The target is anaphase-promoting complex subunit 10 from Mortierellaceae.

Target sequence: MTTQGELDTHDKVEIGRLAIWSVSTAKIGHGLHMLRDNNLETYWQSDGPQPHFVNMQFEKKTPVQQVSFYNDHKQDESYTPLKVSIRGGTTHHDLKELACVDVEEITGWVNINLEDAPSSGRAPRVFLLQLAVISNYLNGRDTHIRQLKLFSARDRSRLNLDEDDDDPPFTSPEYLRQTIIR

Starting binder: MIIVRRRYFPENNVFTVFLDDGEQKGAFSVRPSDSPEEILRTAKEELAEQGFPEEDRERIVEAVKRLISQ

Backbone model:
Amino acid sequence: MTTQGELDTHDKVEIGRLAIWSVSTAKIGHGLHMLRDNNLETYWQSDGPQPHFVNMQFEKKTPVQQVSFYNDHKQDESYTPLKVSIRGGTTHHDLKELACVDVEEITGWVNINLEDAPSSGRAPRVFLLQLAVISNYLNGRDTHIRQLKLFSARDRSRLNLDEDDDDPPFTSPEYLRQTIIR
Amino acid sequence: MIIVRRRYFPENNVFTVFLDDGEQKGAFSVRPSDSPEEILRTAKEELAEQGFPEEDRERIVEAVKRLISQ
């Protein structure tokens, strides 16, 4: 389910801080920090060939209920995203498309609910989430995104509790190791 | 000081590498068979936007090779 206009925050928790963010390309002065600065006048601008990617890497398998991003078609013109694909998986090798949206040419938030996934209606659980801008209005090559937010459902049955509901096999020493560089 | 962690995903045969230098965090993925040049290329592409200094990248690559070999 996709809505456009106002940001849909009802009964949701913003989880963007749990991910490590990167982009495929960026114009100097319009980098990835602009996606999360809560300023609708700033934007990340790509600087390269389509498609343009925003990658959001989680350290834990994370349920993602909704992806929201802000368009301002009047200011962005040919930089306005037209076709946007949301992909998720464990690594870049196994990303699968969770949603593909043709964005209406309006000024406002685009809210993409991922619980509409075909099999269960539950939020997909991912280690890696990718937003891909496939095309832009007016045959533009590069894109703007002014804000990008990720949401999970608020757990009404647990307040202030962090319980890991992931399978434990990925926490053993064979799967997790670390070192220190000085 | 940089903490380098890796998580192995056997179904994909991929390591996801996580970096933390106390000010910023970074992440990128590598395969067990990646050469030092491939790891360096991936690190350059992913870590530059995350603010990790260029002078640390070769040491990061060396640490990653060590972590993925054992």

Every structure and binding effect here is predicted by computation, not measured in a laboratory.

## Step 1

R6Q with F9Y: keep or toss?

Prediction: Toss; binding worsens. In the binder's first strand, R6 hydrogen-bonds to the backbone of target E174, Y175 and R177, while F9 rests against target T90, T91, F127 and F170. That partly aromatic patch may dislike an added hydroxyl, but the variant has no reliable pose, and neither substitution can be singled out.

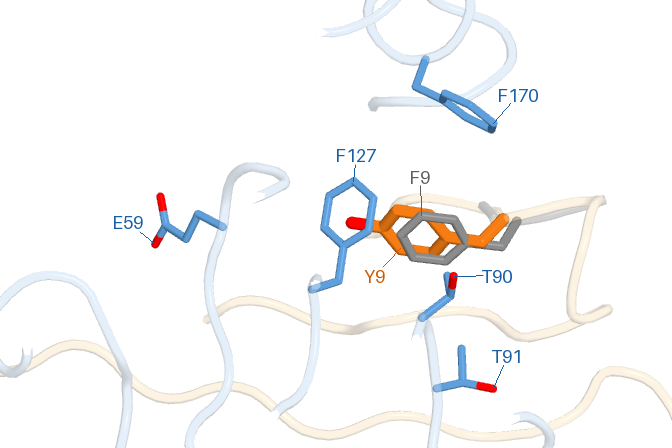
F9Y on the earlier pose near target T90, F127 and F170, with the old side chain gray, the new orange and target residues blue. Here and below, any dashes link polar atoms that lie close in one sampled model; the text goes by what most predictions agree on, which may be fewer bonds.

## Step 2

Does R6V improve affinity for the target?

Prediction: Yes, affinity improves, making this the incumbent. Valine gives up the bonds to target E174 and Y175 but keeps the backbone pairing and packing with R177. It probably helps by suiting a strand and removing a positive charge beside that arginine.

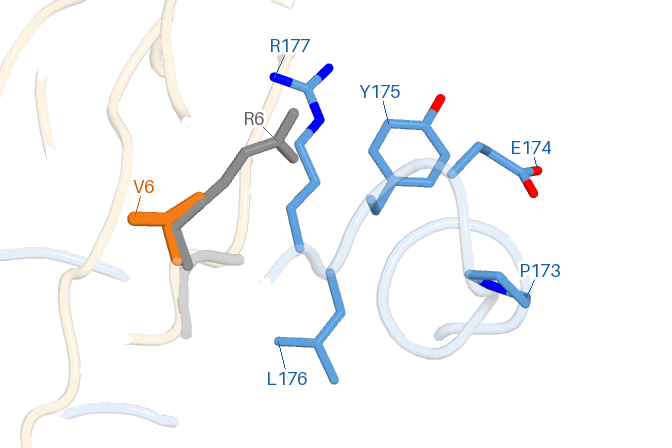
R6V beside target E174, Y175 and R177.

## Step 3

Which way does binding move with P10K and F18D?

Prediction: Sharply downward. Loop residue P10 lies against target Y175, and F18, in the second strand, covers target I20, Q57 and E59. No dependable pose emerges. Aspartate may be a poor neighbor for isoleucine and glutamate, though losing the rigid proline could also matter.

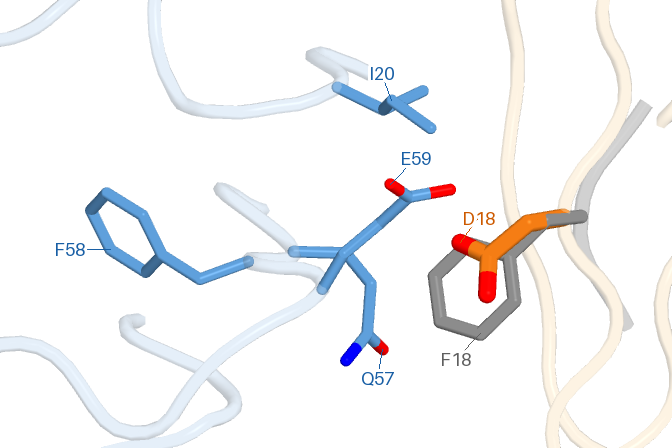
F18D on the earlier pose near target I20, Q57 and E59.

## Step 4

Does L67P make the association less stable?

Prediction: Yes, much less stable. L67, in the second helix, touches target R177 through T179 and makes a backbone hydrogen bond to R177. Proline probably distorts that helix, and the variant cannot be placed with confidence.

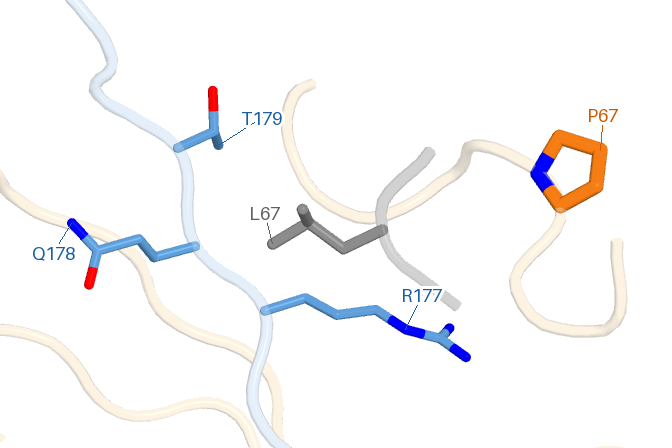
L67P on the earlier pose beside target R177, Q178 and T179.

## Step 5

Does E46Y give the target a stronger partner?

Prediction: No, an equivalent one, so the incumbent stays. E46, in the first helix, only grazes target S22, and tyrosine finds no lasting contact. Little seems to be lost or gained here.

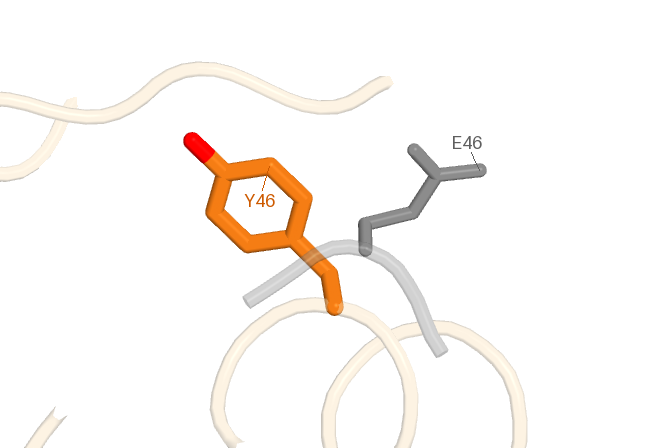
E46Y with the old binder laid onto the new pose and no target residue close enough to draw.

## Step 6

Should we keep or toss N12Y with V14T?

Prediction: Toss; binding worsens greatly. Loop residue N12 hydrogen-bonds to target D94, and V14, in the second strand, sits against target T91 and H93. Added bulk at the first site or polarity at the second could be responsible, but the pose is too uncertain to tell.

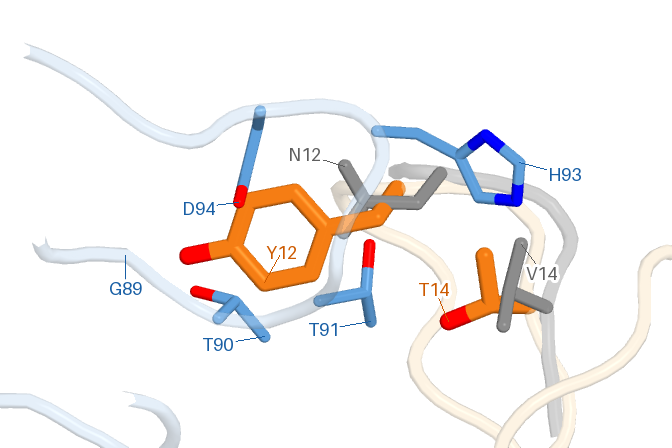
N12Y and V14T on the earlier pose near target T91, H93 and D94.

## Step 7

Do N12H, E46Y and A63V together raise affinity?

Prediction: Yes, affinity rises, and all three carry forward. H12 retains the bond to target D94 and adds packing against it and T90. Y46 now reaches target H92. In the second helix, valine packs against target T179 and I181, which alanine only brushed. Closer packing plausibly helps, though the credit cannot be divided.

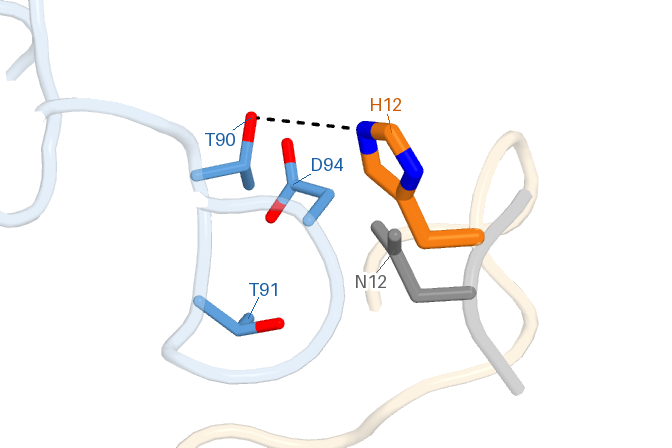
N12H beside target T90, T91 and D94.

## Step 8

In which direction does Q50M shift binding?

Prediction: Downward. Loop residue Q50 hydrogen-bonds to the backbone of target W21, whereas methionine makes no steady contact. Losing one contact without a replacement may explain the decline, despite a new salt bridge from binder R7 to target D167.

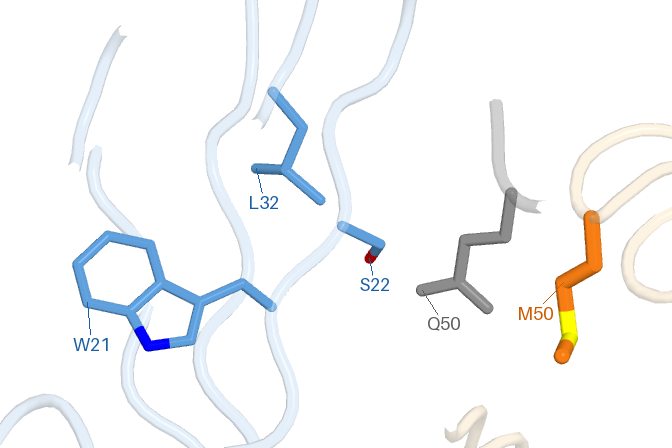
Q50M near target W21, S22 and L32.

## Step 9

Is the complex less stable with R57M?

Prediction: No, it becomes more stable, and M57 joins the incumbent. Neither side chain at this second-helix position holds any contact with the target. Binder E49 gains packing on target L32 while binder R7 leaves target Y175, but the contacts offer no direct explanation.

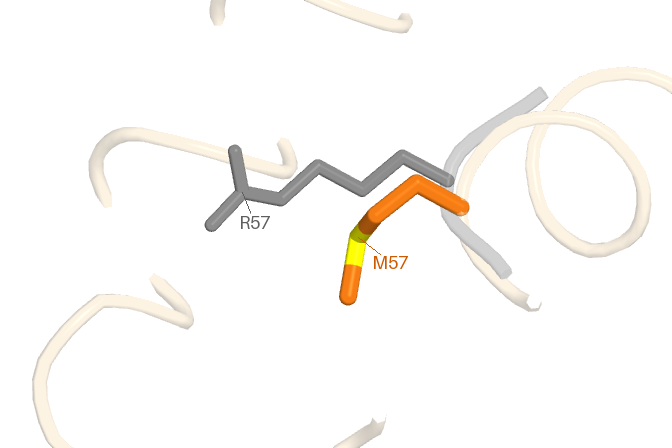
R57M, with no target residue close enough to draw.

## Step 10

Do Y8V, F18V and R59P make a stronger partner than the incumbent?

Prediction: No, a far weaker one. Position 8 loses its backbone pairing with target Y175. Position 18 leaves target I20, Q57 and E59 for F170, and position 59 leaves target I181 and R182 for L176. The binder appears to slip, perhaps because two aromatic rings vanish and a proline enters the second helix.

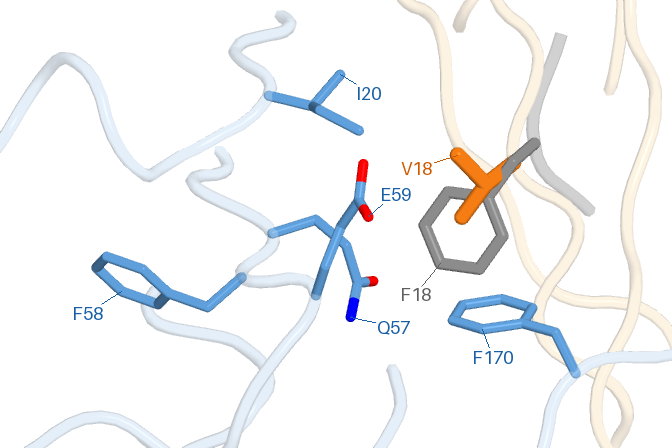
F18V with target I20, Q57, E59 and F170.

## Step 11

V4W, F15R and L67F: keep or toss?

Prediction: Toss; binding is far worse. V4 pairs with the backbone of target T179 and touches I181, F15 skims target R177, and L67 packs against target R177 and Q178. No convincing pose remains. Larger rings may crowd this strand, and the new arginine may repel R177.

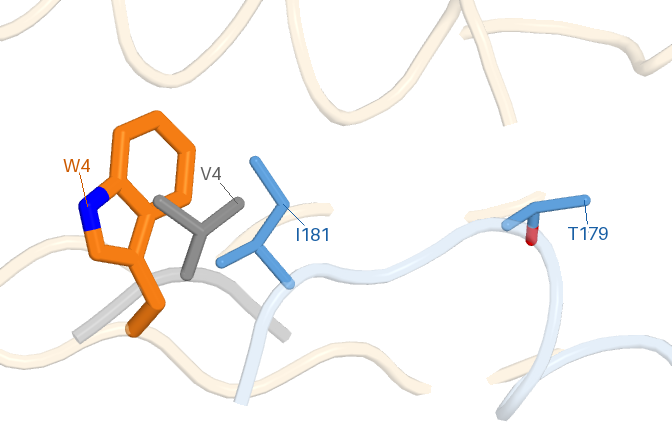
V4W on the earlier pose beside target T179 and I181.

## Step 12

Does affinity improve with A27N and V63F?

Prediction: No, it drops steeply. A27, in the third strand, nestles against target I20 and Q57, and V63 against target T179 and I181. Both replacements are larger and may not fit, although without a trustworthy pose this is conjecture.

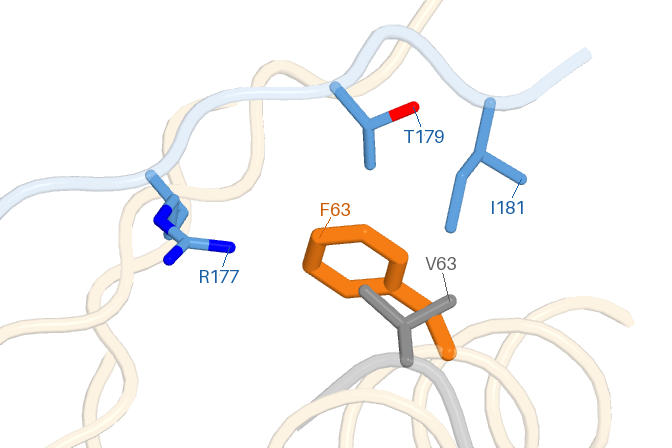
V63F on the earlier pose near target R177, T179 and I181.

## Step 13

Does T16R move binding up or down?

Prediction: Far down. T16, in the second strand, packs against target Q57; arginine instead reaches target F127 and the backbone of F58. The strand pairing also slips by one residue, with binder I2 and V4 bonding to target I180 and Q178 instead of I181 and T179. The long side chain seems to win contacts at the expense of the overall fit.

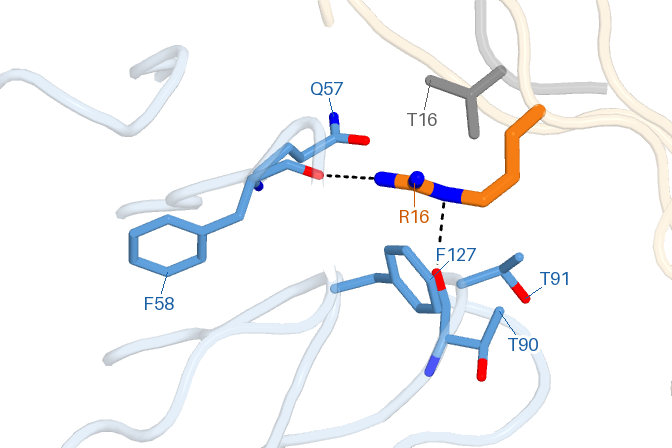
T16R among target Q57, F58 and F127.

## Step 14

Does H12P destabilize the association?

Prediction: No, stability is about the same, and H12 stays. Proline loses the hydrogen bond to target D94 but still packs against T90 and D94, suggesting that this bond is dispensable.

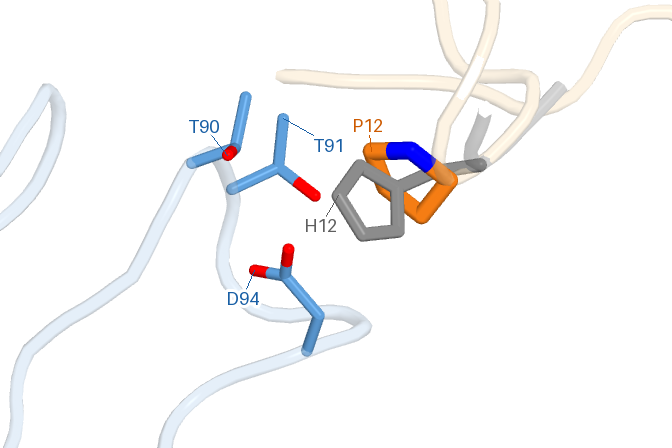
H12P beside target T90, T91 and D94.

## Step 15

Does the target gain a stronger partner from E49D with I68L?

Prediction: No, a much weaker one. Loop residue E49 touches target A26 and L32 and hydrogen-bonds to the L32 backbone; the shorter aspartate touches only V23. Position 68 loses a faint contact with target R177. Lost reach at 49 is the likelier cause, though it is not tested alone.

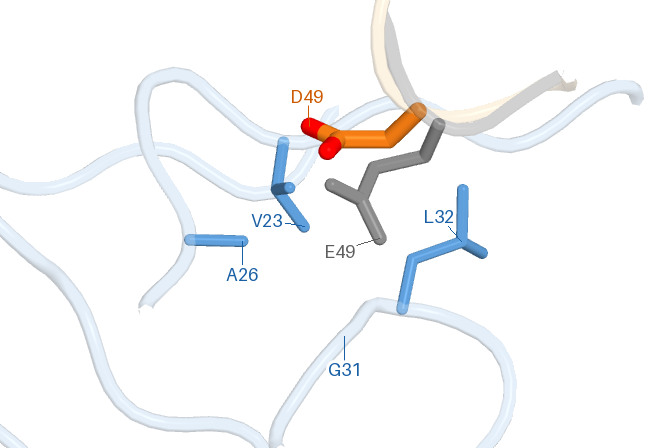
E49D near target V23, A26 and L32.

## Step 16

Keep or toss R7Q with Q50P?

Prediction: Keep; binding improves, giving a new incumbent. Q7 preserves the first strand's bond to the backbone of target E59 but lets go of F127. P50 trades the bond to target W21 for packing on S22. Binder E49 gains backbone pairing with target V23, and binder Y46 meets target N55, while a few other packing contacts lapse. Unlike methionine, proline may shape this loop usefully, but its effect is not isolated.

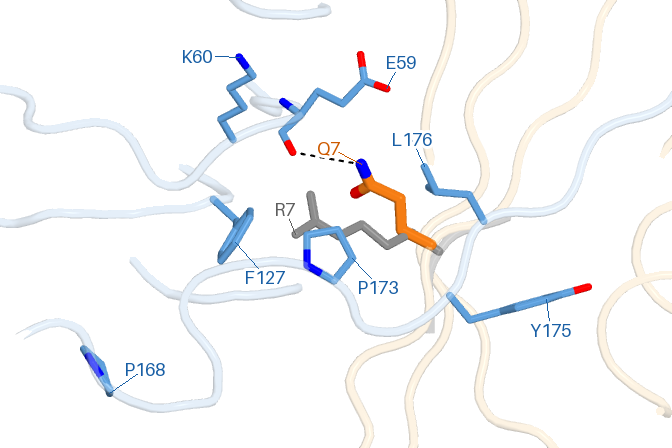
R7Q near target E59, F127 and L176.

## Step 17

Do V4D and V6W improve affinity?

Prediction: No, affinity holds steady, and neither is adopted. D4 exchanges its contacts with target T179 and I181 for a salt bridge to R177. W6 leaves target R177 to lie along F170 through S172, pairing with the S172 backbone. The new contacts apparently just offset those lost.

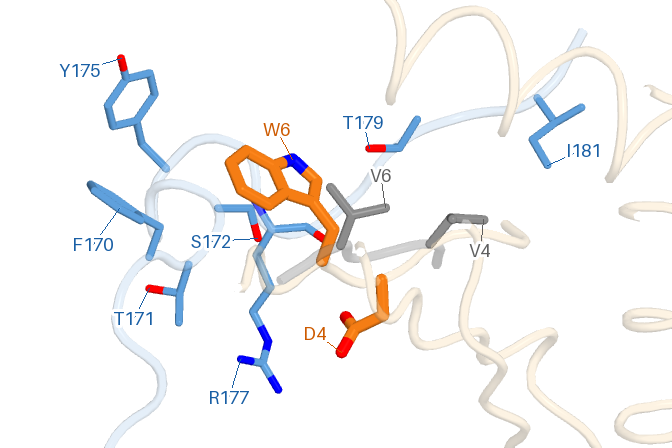
V4D and V6W with target F170, S172, R177 and I181.

## What the target wants

The best design comes from step 16. It carries R6V, R7Q, N12H, E46Y, Q50P, R57M and A63V, and is predicted to bind far better than the starting binder.

Final binder: MIIVRVQYFPEHNVFTVFLDDGEQKGAFSVRPSDSPEEILRTAKEYLAEPGFPEEDMERIVEVVKRLISQ

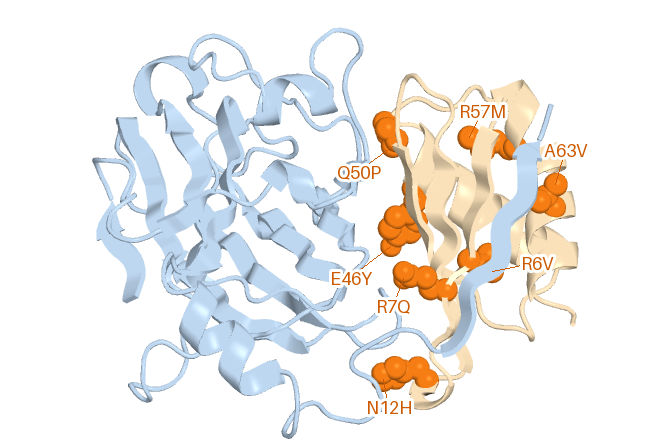
The final complex, with the target pale blue, the binder pale orange and side chains changed from the start as orange spheres.

The predictions favor a first strand whose positions 2, 4 and 6 pair with the backbone of target I181, T179 and R177, with valine preferred to arginine at 6. Binder V63 and L67 add moderately sized hydrophobic packing along that same target strand.

They also favor keeping aromatic F9 against target F127 and F170, and aromatic F18 with small T16 and A27 around target I20 and Q57. Binder position 12 accepts histidine or proline near target T90. A full-length glutamate at 49, beside P50, suits the target surface around S22, V23 and L32, and methionine is favored at 57 despite lying away from the target.

The clearest things to avoid are proline at binder position 67, arginine at 16 and methionine at 50. Shrinking F18, shortening E49 or placing large rings at 63 and 67 also looks risky, though that evidence comes only from combined substitutions.